A proline sits in an N-terminal loop of this target, with acidic side chains nearby and a beta strand alongside. The target is a cyanophage baseplate Pam3 plug gp18 domain-containing protein from Bacillaceae, possibly just one domain of it, and the binder is a nanobody. Every structure and binding outcome here is computed, and none is measured.

Target: MRDYVPIEKNRLPERFEMDLAGDTFVFQFNYNKTYDFFTVDLYDYKQNPLVIGEKLVLGVPLWSDLVSDNLPAPTLIPMDESGNTERITFDNFMVTTFLFVDDIAPTQEEPSLESDT

Starting nanobody: QVQLQESGGGLVQAGGSLRLSCTYSGQTYPIYRMGWFRQAPGKERETVATIYLSIGMRQYADAVKGRFTISRDNAKDTVYLEMNSLKPEDTAVYYCASQTNRDEPDNFDNWGQGTQVTVSS

Structure prediction before any mutation:
């Protein structure tokens, strides 16, 4: 089973800590009821904001368009295990769509593909 | 089924430190979440800190943020609570608890016997 962030969607906004590749980060997950989407706010261990309002978009790694050494090294990516979802909604989040955490540090090299078979 | 054993409690001066340990055993399925809770005389039991064992995600009560650290060692089936800068109001019986059923949030279904922490001024 692939590791994912265990978000309690019925209790948002929710704030928690997690160590990612030896560095401590603080997360706050939020839900926008008006437009039915989730966002993440990311802070360093001293509570300094690193990223605010990062939207969870299916198949798009968090902060993938940002270049900064102070961001988490592991890849965080929302994915649909069923293959039938067009976007993340409140109803499908933590049911068929999940925010997965790769234990592979972000690199310029492509991840291994040998397990495709 | 899951059996929990706390240790590390005791008497300490204000400003001091203690480290609590909770060893678990007998699990049939992987434990989803562990937590430390405390209960002072005449008060309701309250959450102190929780940790998801697989990913290490953790949350703290406001009263202990910056002073307490929850951690796990999955190889030893042990969860710790490192308590620093202790205050008299931290005096309580501290309980370790586990949650196996991820479908019932905050339903900690196994509890330890508790360990007394007393902080003198």
């Amino acid at each position: 089973m692939r590791d994912y962030v265990p978000i309690e969607k019925n209790r948002l906004p929710e704030r928690f800590e997690m160590d990612l590749a030896g560095d401590t980060f603080v997360f706050q997950f939020n839900y926008n009821k008006t437009y039915d989407f989730f966002t993440v706010d990311l802070y360093d261990y001293k509570q300094n904001p690193l990223v605010i309002g990062e939207k969870l978009v299916l198949g798009v790694p968090l902060w993938s368009d940002l270049v900064s050494d102070n961001l988490p090294a592991p890849t965080l990516i929302p994915m649909d295990e069923s293959g039938n979802t067009e976007r993340i909604t409140f109803d499908n989040f933590m049911v068929t769509t999940f925010l997965f955490v790769d234990d592979i540090a972000p690199t310029q090299e492509e991840p291994s593909l040998e397990s495709d078979t | 089924q899951v059996q929990l054993q706390e240790s590390g409690g005791g008497l300490v001066q204000a400003g001091g430190s203690l480290r609590l340990s909770c060893t678990y055993s007998g699990q049939t399925y992987p434990i989803y979440r562990m937590g430390w809770f405390r209960q002072a005389p005449g008060k309701e039991r309250e959450t102190v800190a929780t940790i998801y064992l697989s990913i290490g995600m953790r949350q703290y009560a406001d009263a202990v943020k910056g002073r307490f650290t929850i951690s796990r060692d999955n190889a030893k089936d042990t969860v710790y609570l490192e308590m620093n800068s202790l205050k008299p109001e931290d005096t309580a019986v501290y309980y370790c608890a586990s949650q196996t059923n991820r479908d019932e949030p905050d339903n900690f279904d196994n509890w330890g016997q508790g360990t007394q922490v007393t902080v003198s001024s």

Numbering runs sequentially along each chain, with no antibody scheme. The proline is target Pro6, and the nanobody's CDR2 covers it with Tyr52, Ile55 and Met57. Binder Arg58 and Gln59 lie along the target strand from Glu14 to Asp19, while CDR3 reaches target Tyr4, Glu8 and Arg11. Each step makes swaps in the template, the best design so far, and is compared with it.

## Step 1: D106E

Asp106 in CDR3 forms a salt bridge with target Arg11. Lengthening it to glutamate is predicted to weaken binding, and the template stays. The variant has no reliable pose to inspect. Since the charge is unchanged, the extra methylene may put the carboxylate in a poorer position.

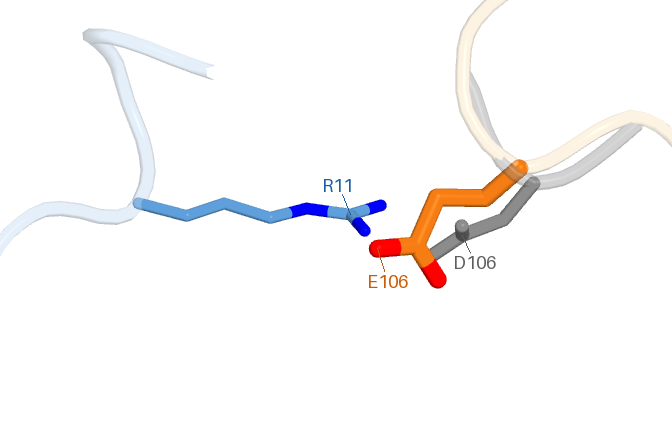
D106E near target Arg11, with the variant laid onto the earlier pose, the old side chain in gray, the new one in orange and the target's residues in blue. Here and below, any dashes link polar atoms that lie close in one sampled model; the text goes by what most predictions agree on, which may be fewer bonds.

## Step 2: Y52T and R102K

Tyr52 rests against target Pro6, and Arg102 in CDR3 hydrogen bonds to target Tyr4. The pair of swaps comes out behind in the prediction, without a trustworthy pose. Threonine lacks an aromatic face to lay against proline, and lysine has fewer hydrogen-bonding options than arginine, so either could be responsible.

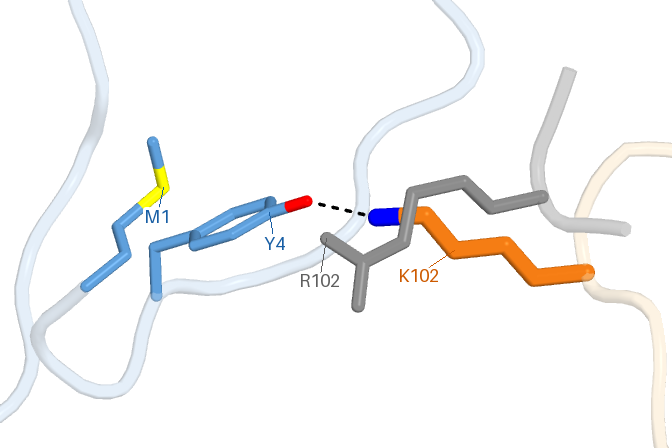
R102K with target Met1 and Tyr4.

## Step 3: Y52G and P105V

This step removes the Tyr52 ring from Pro6 and replaces Pro105, which leans on target Glu8. The modelled interaction gets weaker, and the binder's placement becomes uncertain. Both swaps tend to loosen a backbone, and glycine also leaves a gap, but their effects can't be separated.

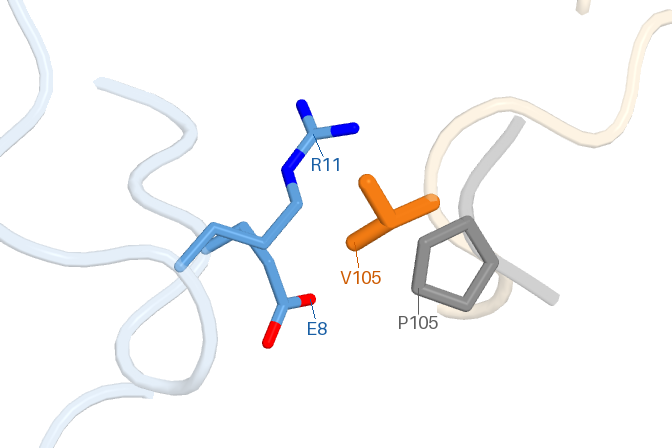
P105V with target Glu8 and Arg11.

## Step 4: I55M and G56I

Ile55 contacts target Pro6 and Met18, while Gly56 only grazes Glu17 and Met18. The prediction is essentially unchanged, so neither swap is kept. Met55 retains Met18 and reaches Asp3, Tyr4 and Val101, but leaves Pro6. Ile56 sits against Asp19 and makes a backbone hydrogen bond with it. The gains may simply offset what is given up.

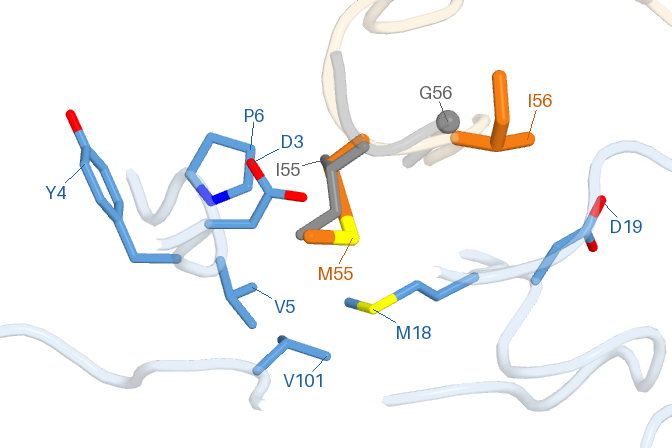
I55M and G56I among target Asp3, Tyr4, Pro6, Met18, Asp19 and Val101.

## Step 5: Y32G and R58Y

Tyr32 in CDR1 brushes target Pro6. Arg58 lies against target Glu17, pairs with it backbone to backbone, and forms salt bridges with Glu17 and Asp19. Replacing both is computed to be strongly unfavorable, and no dependable pose emerges. Losing a positive charge beside these acids is a plausible cause, as is losing the ring near Pro6.

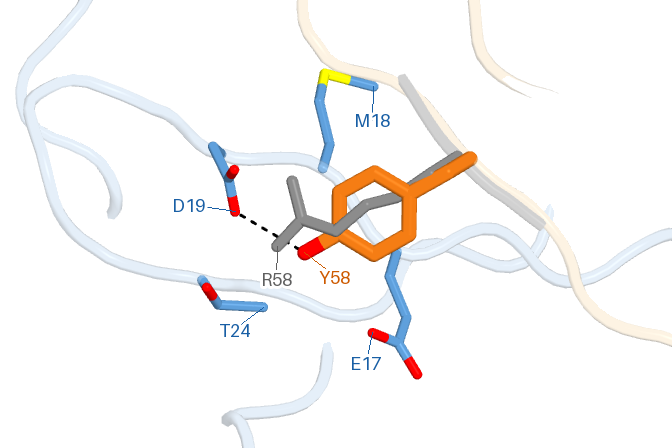
R58Y with target Glu17, Met18, Asp19 and Thr24.

## Step 6: S54K

Ser54 in CDR2 makes only glancing contact with target Asp3. With lysine there, the design comes out level in the prediction, and the template keeps serine. Lys54 does reach Asp3 and form a salt bridge. An exposed ion pair may barely repay the cost of shedding water and restraining a flexible side chain.

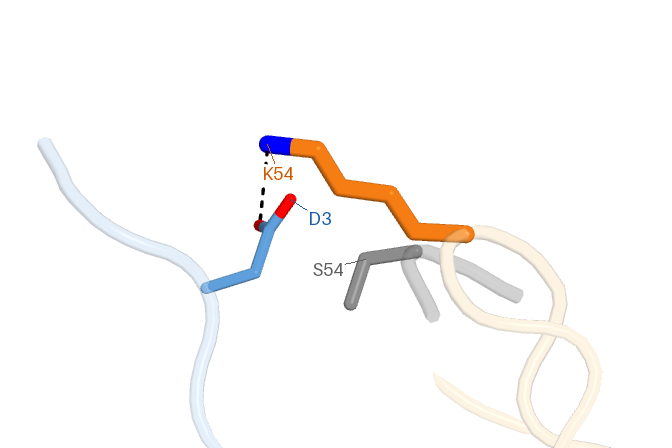
S54K with target Asp3.

## Step 7: Y52S and S54D

Here the swaps fall on Tyr52, over target Pro6, and Ser54, at the fringe of target Asp3. The modelled interaction gets much weaker, with no pose firm enough to read. Serine probably leaves Pro6 poorly covered, and Asp54 could repel Asp3, though neither swap is tested alone.

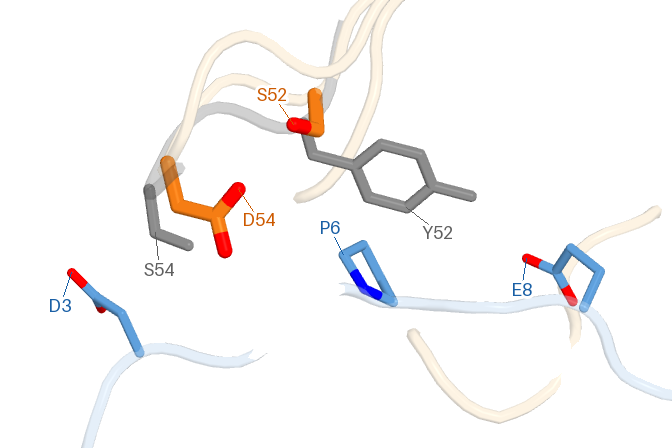
S54D and Y52S with target Asp3, Pro6 and Glu8.

## Step 8: R58Y

Now Arg58, the partner of target Glu17 and Asp19, changes by itself. The swap is predicted to weaken binding and is dropped. Tyr58 keeps the backbone bond to Glu17, lies along Glu17, Met18 and Asp19, and hydrogen bonds to Asp19, but the salt bridges are gone. Charge seems to matter more here than added surface. The larger loss in step 5 suggests that Y32G carries its own cost in that pairing.

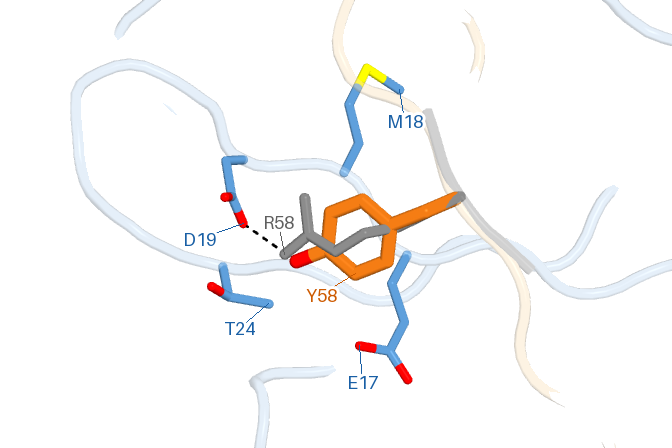
R58Y beside target Glu17, Met18, Asp19 and Thr24.

## Step 9: Q99R

Gln99 in CDR3 has no consistent contact with the target. Arginine comes out ahead in the prediction, and this design becomes the template. Arg99 forms a salt bridge with target Glu8, and the pose shifts. Binder Arg33 and Tyr52 now also engage Glu8, by salt bridge and hydrogen bond respectively, and Tyr32 settles against Pro6, while Gln59 loses its hydrogen bond to Glu14. The new charge likely helps seat the binder on the N-terminal loop.

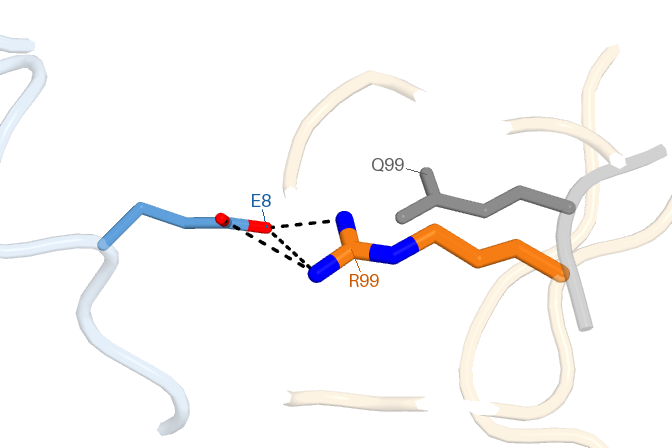
Q99R with target Glu8.

## Step 10: M57K

Met57 lies in a nonpolar patch made of target Val5, Pro6, Phe16 and Met18. Lysine is computed to be unfavorable, so methionine stays. Lys57 keeps all of these but Val5, and adds a hydrogen bond to the Pro6 backbone and a salt bridge with Glu14.

The pose also moves. Binder Ser54, Arg58 and Gln59 gain hydrogen bonds to Asp3, Thr24 and Glu14 respectively, but Tyr32 leaves Pro6, Tyr52 leaves Phe16 and Ile55 leaves Asp3. The lost packing may outweigh the polar gains.

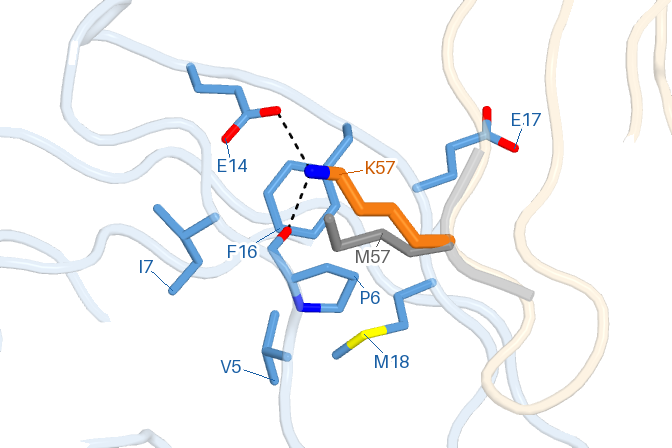
M57K with target Val5, Pro6, Glu14, Phe16 and Met18.

## Step 11: L53M and R99G

Leu53 in CDR2 makes no lasting target contact, and Arg99 pairs with target Glu8. This variant falls far behind in the prediction. Met53 just skims target Thr107, and Gly99 holds on to nothing. The pose shifts, and the contacts that Tyr32, Arg33 and Tyr52 gained in step 9 disappear. That points toward the loss of Arg99, although L53M may contribute.

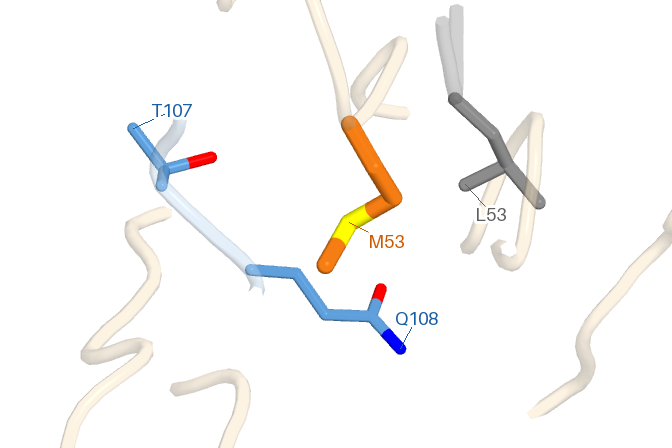
L53M with target Thr107 and Gln108.

## Step 12: N107R and F108W

Neither Asn107 nor Phe108, both in CDR3, touches the target steadily. The modelled interaction gets stronger, and both swaps join the template. The new residues also stay clear of the target. Nearby, binder Pro105 gains contact with Glu8, and Asp106 loses some packing against Arg11. The contacts don't really explain the gain. A change in CDR3 shape or overall charge is possible, and neither swap can be credited alone.

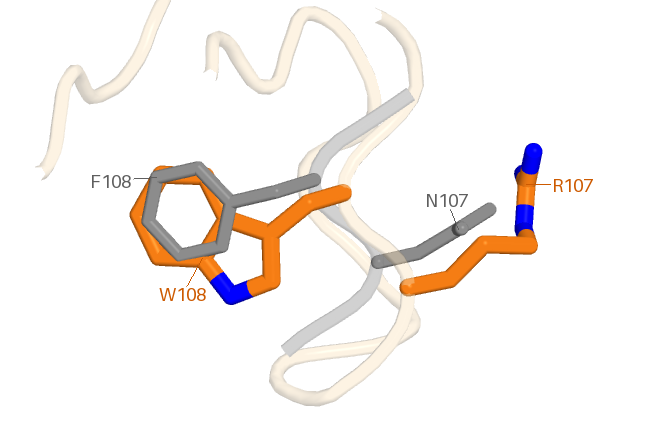
N107R and F108W, with no target residue close enough to be drawn.

## Step 13: S54K

In the current template, Ser54 has no regular contact with the target. This time lysine is predicted to weaken binding, and it is left out. Lys54 again lies against target Asp3 and forms a salt bridge, so the contacts don't account for the decline. In neither background does this ion pair bring a computed benefit.

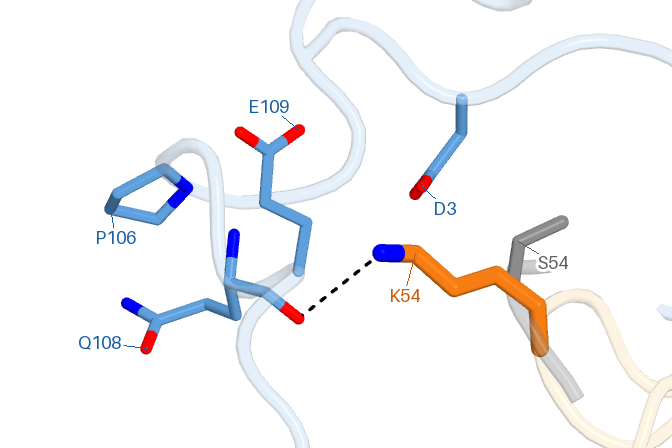
S54K with target Asp3, Pro106, Gln108 and Glu109.

## Step 14: M57K

Met57 still contacts target Val5, Pro6, Phe16 and Met18. The swap comes out behind in the prediction, leaving the template as it is. Lys57 touches Pro6 and Phe16 and bonds to the Pro6 backbone and Glu14, and Gln59 regains Glu14. However, the pose shifts, parting Tyr32 from Pro6, Tyr52 from Phe16 and Arg99 from Glu8. In this setting, reaching Glu14 appears to loosen the hold on the loop.

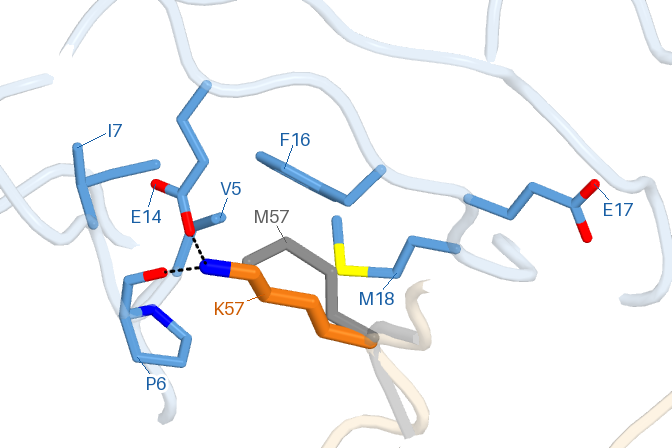
M57K among target Val5, Pro6, Glu14, Phe16 and Met18.

## Step 15: Y52G and Q59W

Tyr52 now touches target Pro6, Glu8 and Phe16 and hydrogen bonds to Glu8. Gln59 rests on target Phe16 and hydrogen bonds to the Arg15 backbone. Together the swaps are computed to be highly unfavorable, and no credible pose results. Glycine removes a central ring, and tryptophan may be too bulky beside the strand, so either or both could be at fault.

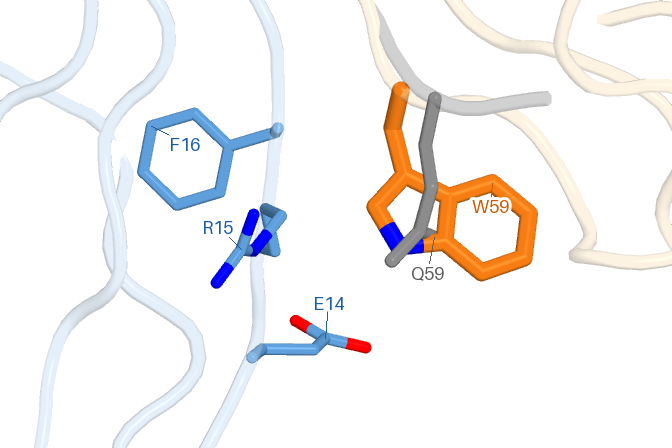
Q59W with target Glu14, Arg15 and Phe16.

## Step 16: R33A and M57K

Arg33 in CDR1 forms a salt bridge with target Glu8, and Met57 occupies the patch of Val5, Pro6, Phe16 and Met18. The combination is predicted to strengthen binding and becomes the template.

Ala33 has no steady target contact, and Lys57 makes the same contacts as in step 14. Ile55 trades Asp3 for target Val101, Gln59 regains Glu14, and Tyr52 again leaves Phe16. This time, though, Tyr32 stays on Pro6 and Arg99 stays with Glu8. The only sequence difference from step 14 is R33A, so removing Arg33 may relieve crowding or repulsion among the positive side chains and let Lys57 fit. R33A is never tried alone, so it might also help by itself.

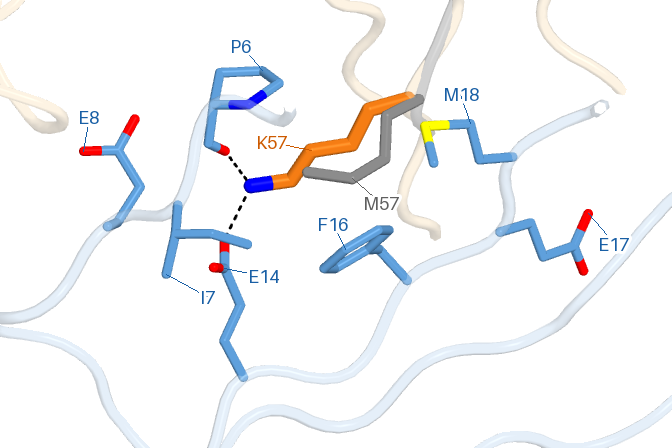
M57K with target Pro6, Glu8, Glu14, Phe16 and Met18.

## What the target wants

The best design overall comes from step 16 and carries R33A, M57K, Q99R, N107R and F108W. It comes out far ahead of the start in the prediction, with a confidently modelled interface.

Final nanobody: QVQLQESGGGLVQAGGSLRLSCTYSGQTYPIYAMGWFRQAPGKERETVATIYLSIGKRQYADAVKGRFTISRDNAKDTVYLEMNSLKPEDTAVYYCASRTNRDEPDRWDNWGQGTQVTVSS

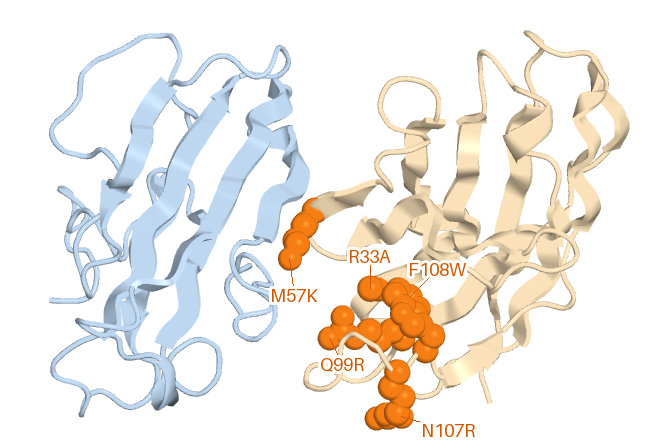
The whole final complex, with the target in pale blue, the binder in pale orange and the side chains that differ from the start as orange spheres.

The predictions favor aromatic and nonpolar cover for target Pro6, supplied by binder Tyr32, Tyr52 and Ile55. Every variant lacking Tyr52 comes out behind, though each carries a second swap.

Around that core, they favor well-placed positive charges: Arg58 for target Glu17 and Asp19, Arg99 for Glu8, and Lys57 for Glu14. Lys57 is favorable only alongside Ala33, and with Arg33 present methionine does better. Target Arg11 prefers aspartate to glutamate at binder position 106. Gln59 along the strand, Arg102 at Tyr4 and Pro105 by Glu8 and Arg11 complete the interface, while Arg107 and Trp108 seem to help indirectly as a pair.

The predictions argue against small residues at 52, trading the charge at 58 for an aromatic ring, and chasing target Asp3 with lysine at 54. A new salt bridge looks worthwhile only when the hold on Pro6 and Glu8 survives it.